Design review of an antibody Fv against a putative bacterial acyl-carrier protein

A proline near the end of the target's chain marks this site, which consists of a short, nonpolar C-terminal tail and the helices beside it. The target is a putative acyl-carrier protein from bacteria, and the binder is an antibody Fv. All structures here are predicted, and the effect of each replacement is inferred from the modelled interface, not measured.

Target sequence: MSQRFRPAVREFIAENFLFRADAEIADDQSLLESGVMDSTGVLELIAFLETSYGISIEDEEIIPQNLDSVDAMTNYLARKLPVAA

Starting design: VH: EVQLVQSGAEVKKPGSSVKVSCKASGGTFDDYAYSWVRQAPGQGLEWMGGIIPFVDKINYAQKFQGRVTITADESTSTAYMELSSLRSEDTAVYYCARFSYEPDEDVIWGQGTLVTVSS VL: NFMLTQPHSVSESPGKTVTISCTRSSGNIGKANVYWYQQRPGSAPTTVIYRNNKLASGVPDRFSGSIDSSSNSASLTISGLKTEDEADYYCQSHDDSDGSGVFGGGTKLTVL

The two are predicted to dock like this:
């Protein structure tokens, strides 16, 4: 079953970047500035998003404004996901 | 098994509004995109707009901007399309369709709702 | 904004292969998924191909979909044509800038 985006992303970050399923991550928290995610983690996050939502993330879209928080990723997906799929 | 069940046929006068419902059974309602498509008699399919509830995105075809309102109610698993200021040219069968972002799920269509606009 | 152009009609004999084209007028057809729908008279559309080339549930594998980036087009191919394949066929894609849907004009397939 598909999950709502925010819980799925939090779970991915907690398990893959913090190695704790119970880690708490604020939706507006900078993942890069907080040290939760580094440049290798960005690539893992891109792979997760592309696989989970069937999208292709272009190189010029790999910027903090799109990917550096749960809020940023939610806004990015709202622009990226086609309404007609 | 997933089904989209639409409200029944309607006869409307010019200048009025119609609101068509599309109830989803099966699956988690919020995980999908819902589109509204119409088909005038003898014509092709025309996209009107759609909604993605889980990212709060709504989009309308430019032709219908200002006359169409698309909403969704998670508690009843129902999407709605309301078309206002009806004209005889709005006589059509109105369909809802559910789109999945999961790679192995196909598109599901509602049965259609005939809306007849006559003076 | 772009258009998806389909031939108005195609016809072919039972057992043969038919291809229905869907050409995008501008932009890149490869940037968005293409869907193919079958509609028999008096019925709602049903999906035959989703996400460019994936076969919908219950659809025979003699249906296939493809994308040709060089001609900026998609194709629905039906091999082993049967009289029951006689229907209208629509392609759909979306505008990759805002996610709005776009339908082709439809193709009437006649099986002679």
């Amino acid at each position: 079953m598909s999950q709502r985006f925010r819980p799925a992303v939090r779970e991915f970050i907690a398990e893959n970047f913090l190695f704790r399923a119970d880690a708490e991550i604020a939706d507006d928290q900078s993942l890069l500035e907080s040290g939760v995610m580094d440049s290798t983690g960005v690539l893992e996050l891109i792979a997760f998003l592309e696989t989970s939502y069937g999208i292709s993330i272009e190189d010029e879209e790999i910027i903090p404004q799109n990917l550096d928080s749960v809020d940023a990723m939610t806004n990015y997906l709202a622009r990226k996901l086609p309404v007609a799929a | 098994e997933v089904q989209l069940v639409q409200s029944g046929a309607e006869v409307k006068k010019p200048g009025s509004s119609v609101k068509v419902s599309c109830k989803a059974s099966g699956g988690t309602f919020d995980d999908y995109a819902y589109s509204w498509v119409r088909q005038a008699p003898g014509q092709g399919l025309e996209w009107m707009g759609g909604i993605i509830p889980f990212v709060d995105k709504i989009n309308y075809a430019q032709k219908f901007q200002g006359r169409v309102t698309i909403t969704a109610d998670e508690s009843t698993s129902t999407a709605y399309m309301e078309l206002s200021s009806l004209r005889s040219e709005d006589t059509a069968v109105y369909y809802c369709a559910r789109f999945s972002y999961e790679p192995d799920e196909d598109v599901i269509w509602g049965q259609g709702t005939l809306v007849t606009v006559s003076s | 904004n772009f258009m998806l152009t389909q031939p108005h009609s195609v016809s072919e004999s039972p057992g043969k292969t038919v291809t229905i084209s869907c050409t995008r007028s501008s932009g890149n057809i490869g940037k968005a998924n293409v869907y193919w729908y079958q509609q028999r008279p008096g019925s709602a559309p049903t999906t035959v191909i989703y996400r460019n080339n994936k076969l919908a549930s219950g659809v025979p594998d003699r249906f296939s979909g493809s994308i040709d980036s060089s001609s900026n087009s998609a194709s629905l191919t039906i091999s082993g044509l049967k009289t029951e394949d006689e229907a209208d066929y629509y392609c759909q894609s979306h505008d990759d800038s805002d996610g709005s849907g776009v339908f082709g004009g439809g193709t009437k397939l006649t099986v002679l």

Numbering runs sequentially along each chain. Binder residues carry VH or VL, and residues without a chain label belong to the target. Each step is made from, and compared with, the best design so far, called the parent.

At the start, the Fv surrounds the tail from Leu81 to Ala85. VH Trp47, VH Ile52 and VH Asn59 gather around Val83, VH Lys57 hydrogen-bonds to the backbone of Ala78 and Leu81, and VL Gly99 pairs its backbone with that of Val83 and Ala84.

Step 1 makes VH V55W + VH F99K + VL H94L. The original residues rest against Ala78, the Ala84 and Ala85 pair, and Pro82, respectively. For the binder in complex with the target, this is predicted to be an affinity-reducing change. No reliable pose emerges. Extra bulk beside the helix or a charge beside the alanines could be responsible, but the replacements cannot be judged separately.

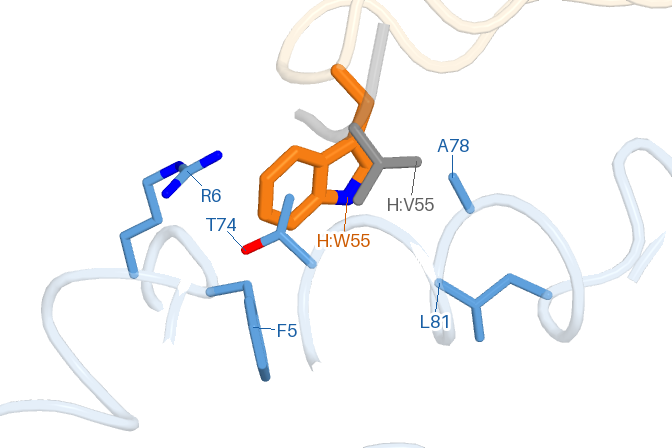
VH V55W is laid onto the parent's pose near Phe5, Thr74 and Ala78, with the old side chain gray, the new one orange and target residues blue. Throughout, dashed lines are the polar contacts of just the one model drawn; the description keeps to bonds found in a majority of the models.

Step 2 makes VH F99L + VH P103S + VH D106P. Of the old residues, only the phenylalanine holds steady contacts, with Ala84 and Ala85. According to the prediction, the variant binds about as well as the parent, which is retained. VH Leu99 reaches only Ala85, while VH Val107 and VL Gln92 also close on that residue and VL Tyr35 loses its hydrogen bond there. The gains and losses may cancel.

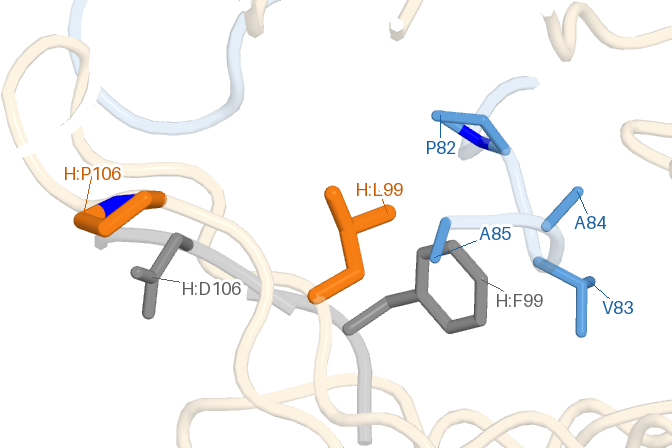
VH F99L + VH D106P is shown with Pro82, Val83, Ala84 and Ala85.

Step 3 makes VH I51E, at a CDR-H2 residue that only grazes Val83. The prediction flags a possible no-op for affinity, and the parent stays. The glutamate finds no lasting partner, although nearby VH Val55 gains Phe5 and Thr74 and hydrogen bonds to the Leu81 and Ala85 backbone disappear. The charge is probably tolerated because it lies outside the contact surface.

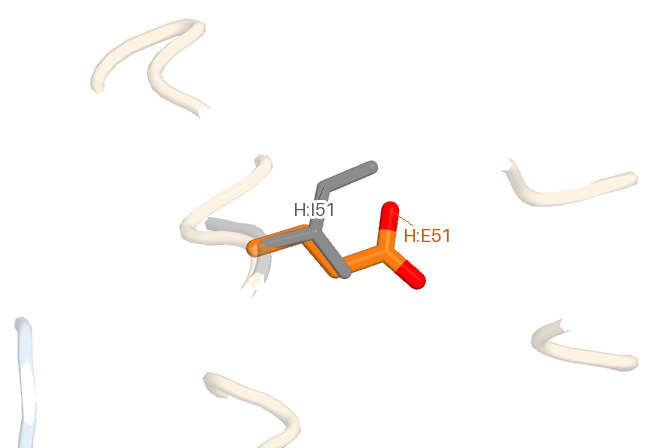
VH I51E is shown with the parent laid onto the new pose and no target residue close enough to draw.

Step 4 makes VH Y101A. This CDR-H3 tyrosine lies against Leu81 and Pro82 and hydrogen-bonds to the Pro82 backbone. In the modelled complex, the replacement reduces affinity. The variant cannot be placed with confidence. Alanine removes both the ring and its polar group, so either could account for the loss.

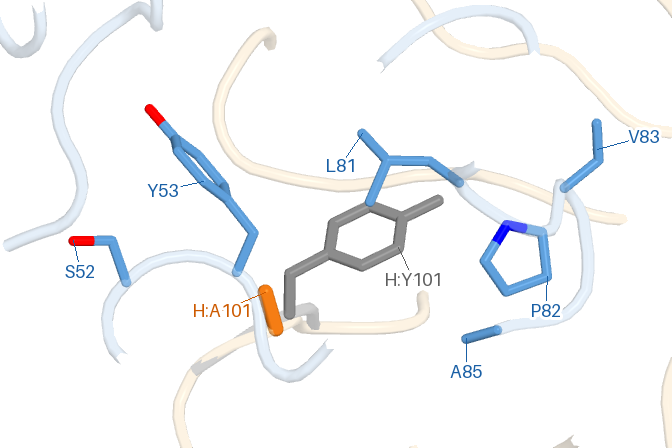
VH Y101A is laid onto the parent's pose beside Tyr53, Leu81 and Pro82.

Step 5 makes VH T28M + VH D31S + VH F54R. The threonine brushes Met1, the aspartate brushes Ser2 and Arg4, and the phenylalanine sits against Phe5 and Leu81. The variant is predicted to bind worse than the parent. Its pose is uncertain. Arginine seems a poor match for that hydrophobic patch, especially near Arg4, though the CDR-H1 replacements may contribute.

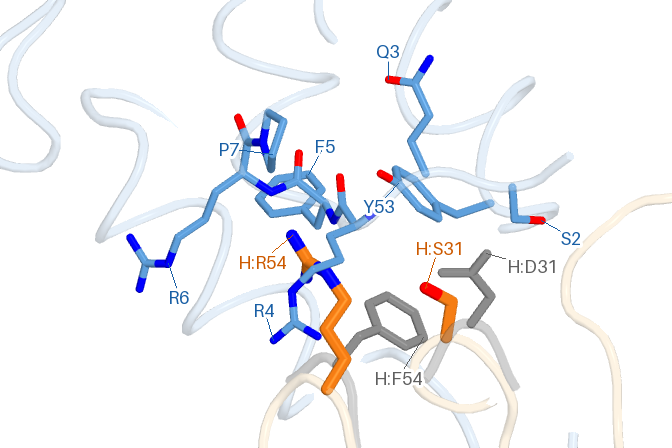
VH F54R + VH D31S is laid onto the parent's pose near Ser2, Arg4 and Phe5.

Step 6 makes VH T28S + VH F54Y + VH Y101H. The old residues respectively skim Met1, cover Phe5 and Leu81, and hold Leu81 and Pro82. The prediction flags a possible affinity gain, and this variant becomes the parent. VH Tyr54 keeps the hydrophobic contacts and adds Arg4, VH His101 preserves both the packing and the Pro82 hydrogen bond, and VH Ser28 has no steady partner. Both new rings appear to suit the site, but no single replacement can take the credit.

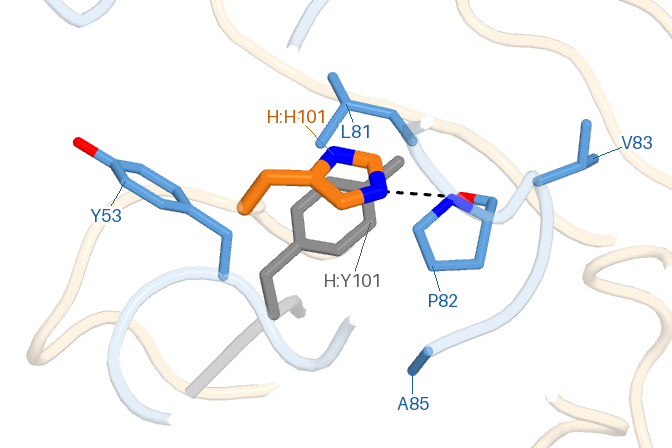
VH Y101H is shown with Tyr53, Leu81 and Pro82.

Step 7 makes VH H101F, replacing the histidine that contacts Leu81 and bonds to the Pro82 backbone. For the complex, this is computed to be a strongly affinity-reducing change. No dependable pose results. Phenylalanine is aromatic but has no side-chain donor, which suggests that the hydrogen bond matters.

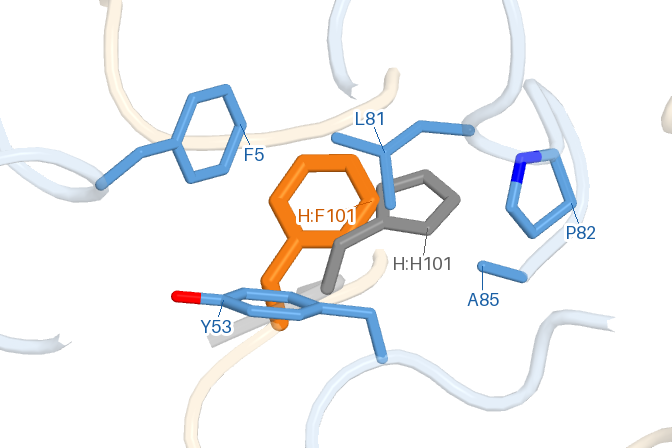
VH H101F is shown with Phe5, Tyr53, Leu81 and Pro82.

Step 8 makes VH H101M, at the same contact with Leu81 and Pro82. According to the prediction, the variant binds far worse than the parent. Its contacts cannot be read reliably. Methionine is flexible enough to adapt to many pockets, so the missing donor is again a likelier cause than shape alone.

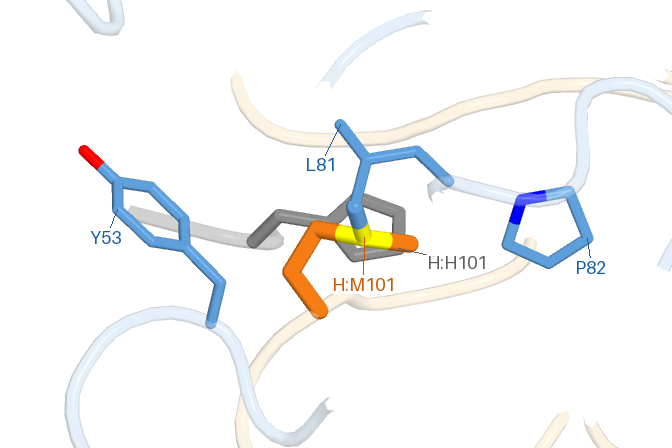
VH H101M is shown with Tyr53, Leu81 and Pro82.

Step 9 makes VH F29S + VH H101F + VH E102F. In the parent, VH Phe29 has no regular target contact, VH His101 holds Leu81 and Pro82, and VH Glu102 lightly meets Arg4, Ser52 and Tyr53. The computed flag is a possible large affinity loss. The pose is unresolved. The histidine replacement could explain the result by itself, so little is learned about the other two.

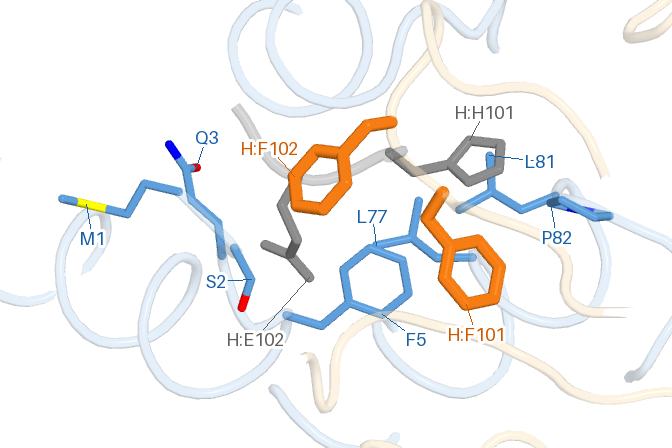
VH H101F + VH E102F is shown with Phe5, Leu77, Leu81 and Pro82.

Step 10 makes VH D56E + VH H101F + VL H94Y. The aspartate has no steady partner, VH His101 bonds to Pro82, and VL His94 lies along Pro82, Ala84 and Ala85, bonding to the Ala85 backbone. In the modelled complex, the combination lowers affinity. VH Phe101 rests on Phe5 and Leu81 without the Pro82 bond, and VL Tyr94 bonds to the Gly54 backbone instead of Ala85. New contacts, including a salt bridge from VH Glu105 to Arg4, apparently do not make up the difference.

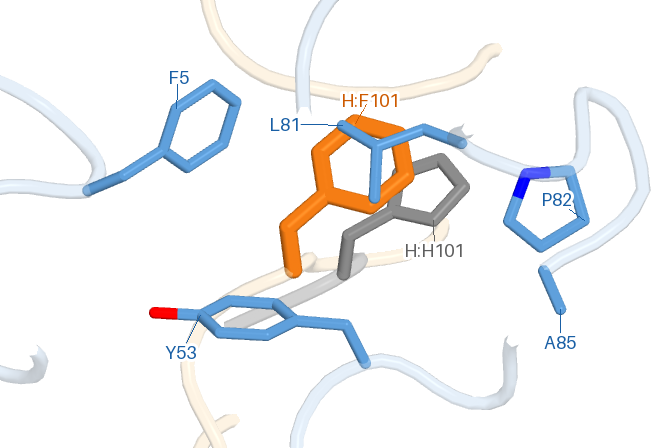
VH H101F is shown among Phe5, Leu81, Pro82 and Ala85.

Step 11 makes VH D56E alone, lengthening a CDR-H2 side chain that has no stable contact with the target. The variant is predicted to bind better than the parent and takes its place. The glutamate also lacks a steady partner, while VL Gln92 gains a hydrogen bond to the Ala85 backbone. The local contacts do not explain the gain.

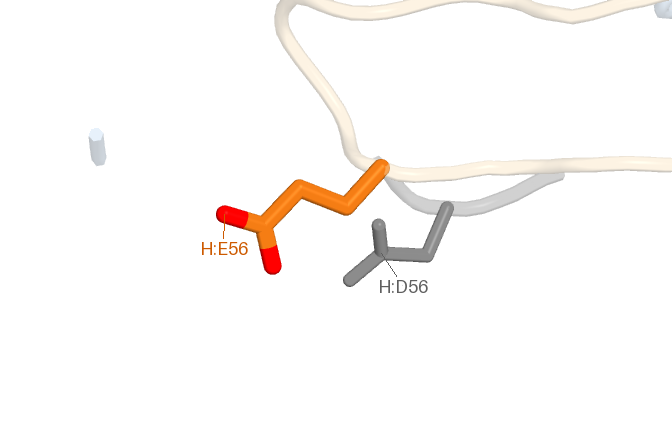
VH D56E is shown with no target residue near enough to draw.

Step 12 makes VH H101F in this new parent, where the histidine still meets Leu81 and bonds to Pro82. The prediction flags a possible large loss of affinity. No trustworthy pose is found, and VH Glu56 does not seem to relieve the need for a donor here.

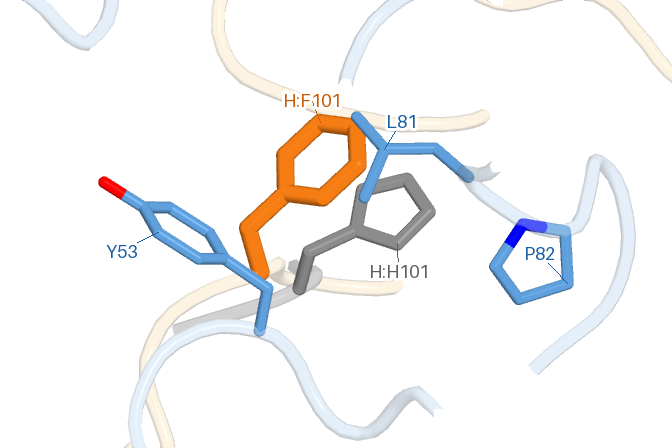
VH H101F is laid onto the parent's pose beside Tyr53, Leu81 and Pro82.

Step 13 makes VL Q92M, at the CDR-L3 glutamine that bonds to the Ala85 backbone. For the bound Fv, the change is expected to reduce affinity. Methionine lies against Ala84 and Ala85, but the glutamine's bond is gone, and VL His94 and VL Tyr35 lose their hold on Ala85. The end of the target chain probably needs polar partners despite its nonpolar side chains.

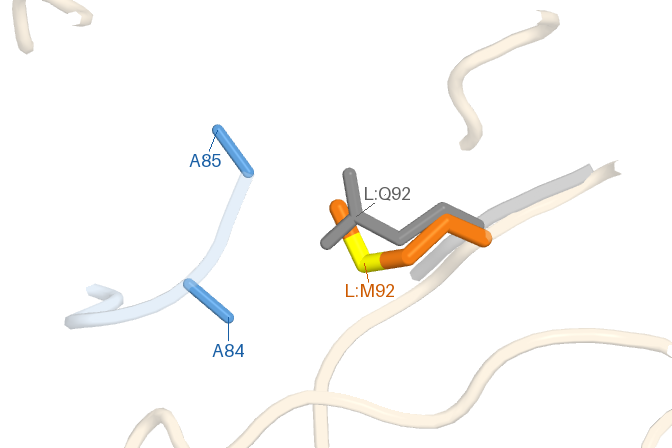
VL Q92M is shown beside Ala84 and Ala85, with the parent laid onto the new pose.

Step 14 makes VL H94Y. The histidine touches Pro82, Ala84 and Ala85 and bonds to the Ala85 backbone. The prediction has this variant binding worse than the parent. Tyrosine still touches Pro82 and Ala85, but neither it nor VL Gln92 bonds to Ala85. The larger ring may disturb the polar arrangement around the terminus.

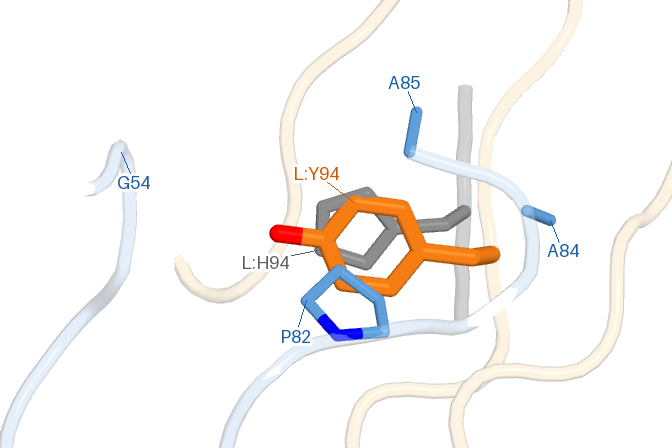
VL H94Y is shown with Gly54, Pro82, Ala84 and Ala85.

Step 15 makes VH A33S + VH H101F + VL S100V. The alanine just reaches Val83, the histidine holds Leu81 and Pro82, and the serine grazes Ala84. The computed flag is a possible large drop in affinity. VH Ser33 bonds to the Val83 backbone and VL Val100 stays marginal, while VH Phe101 lies on Phe5 and Leu81 and VH Tyr54 loses Phe5. The absent Pro82 bond is again the likeliest cause.

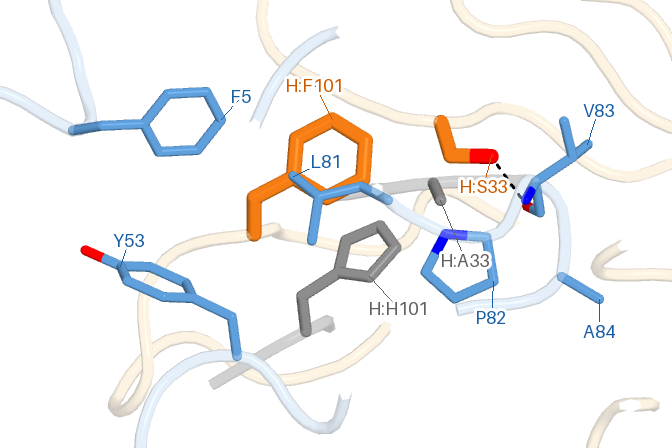
VH H101F + VH A33S is shown with Phe5, Leu81, Pro82 and Val83.

Step 16 makes VH D31I + VH A33S + VH E102F. In the parent, the aspartate forms a salt bridge with Arg4, the alanine skims Val83, and the glutamate skims Ser52 and Tyr53. In the complex, this is predicted to be an affinity-enhancing change, and all three replacements are carried forward. The pose shifts. VH Ile31 meets Tyr53, VH Phe102 covers Ser52 through Gly54, and VH Ser33 bonds to the Val83 backbone. VH Asp30 takes over the Arg4 salt bridge. Burying Tyr53 and adding a backbone bond both plausibly help, though their shares are unknown.

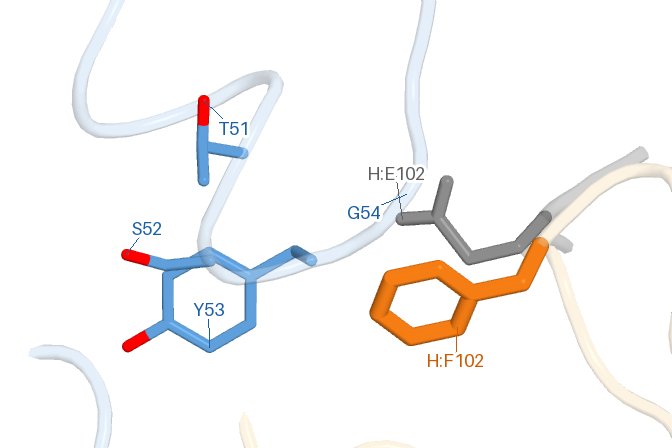
VH E102F is shown near Ser52, Tyr53 and Gly54, with the parent laid onto the new pose.

Step 17 makes VH H101F in the shifted parent, where the histidine touches Leu81 and retains its Pro82 bond. According to the prediction, the variant binds worse than the parent. Phenylalanine contacts Leu81 and Ala85, and VL Asn33 and VL Tyr35 gain bonds to the Ala85 backbone. These seem unable to substitute for the bond to Pro82.

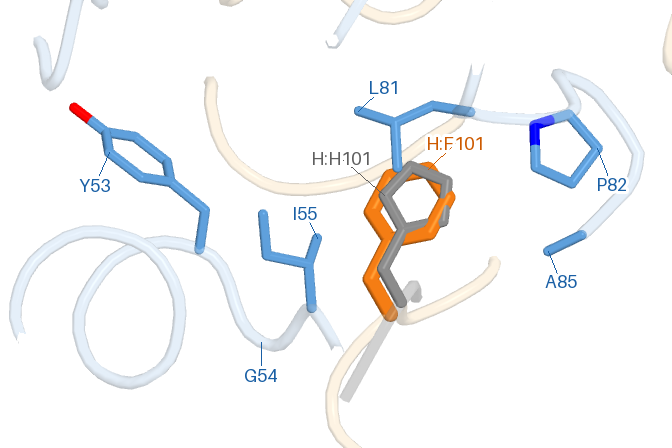
VH H101F is shown with Tyr53, Leu81, Pro82 and Ala85.

The best design overall comes from step 16 and carries T28S + D31I + A33S + F54Y + D56E + Y101H + E102F, all in VH. It is predicted to bind far better than the start, with moderate confidence in the modelled interface.

Final design: VH: EVQLVQSGAEVKKPGSSVKVSCKASGGSFDIYSYSWVRQAPGQGLEWMGGIIPYVEKINYAQKFQGRVTITADESTSTAYMELSSLRSEDTAVYYCARFSHFPDEDVIWGQGTLVTVSS VL: NFMLTQPHSVSESPGKTVTISCTRSSGNIGKANVYWYQQRPGSAPTTVIYRNNKLASGVPDRFSGSIDSSSNSASLTISGLKTEDEADYYCQSHDDSDGSGVFGGGTKLTVL

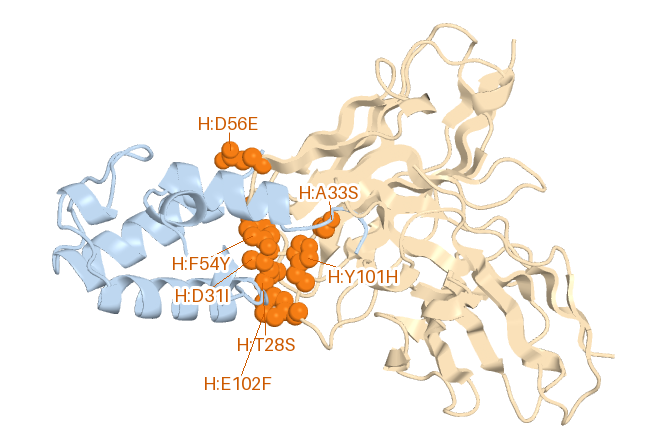
The whole final complex is shown with the target pale blue, the binder pale orange and side chains that differ from the start as orange spheres.

The predictions favor a binder that satisfies the tail's backbone while enclosing its nonpolar side chains. The clearest preference is at VH 101, for a ring that can donate a hydrogen bond to Pro82, as histidine and tyrosine do. Single replacements also support keeping VL Gln92 and VL His94 at the terminus. VH Ser33, VH Lys57 and VL Gly99 supply further backbone bonds, while VH Ile52 and VH Phe99 cover the tail's side chains.

Beside the tail, the predictions favor an aromatic residue at VH 54 against Phe5 and Leu81, and hydrophobic residues at VH 31 and VH 102 around Tyr53, although that evidence comes from combined replacements. Acidic residues line the rim of the final model, with VH Asp30 and VH Glu74 at Arg4 and VH Glu56 at Arg6. The predictions disfavor alanine, methionine or phenylalanine at VH 101, methionine at VL 92 and tyrosine at VL 94, and, less certainly, positive charges at VH 54 and VH 99. Above all, they weigh against trading the hydrogen bond to Pro82 for nonpolar contact.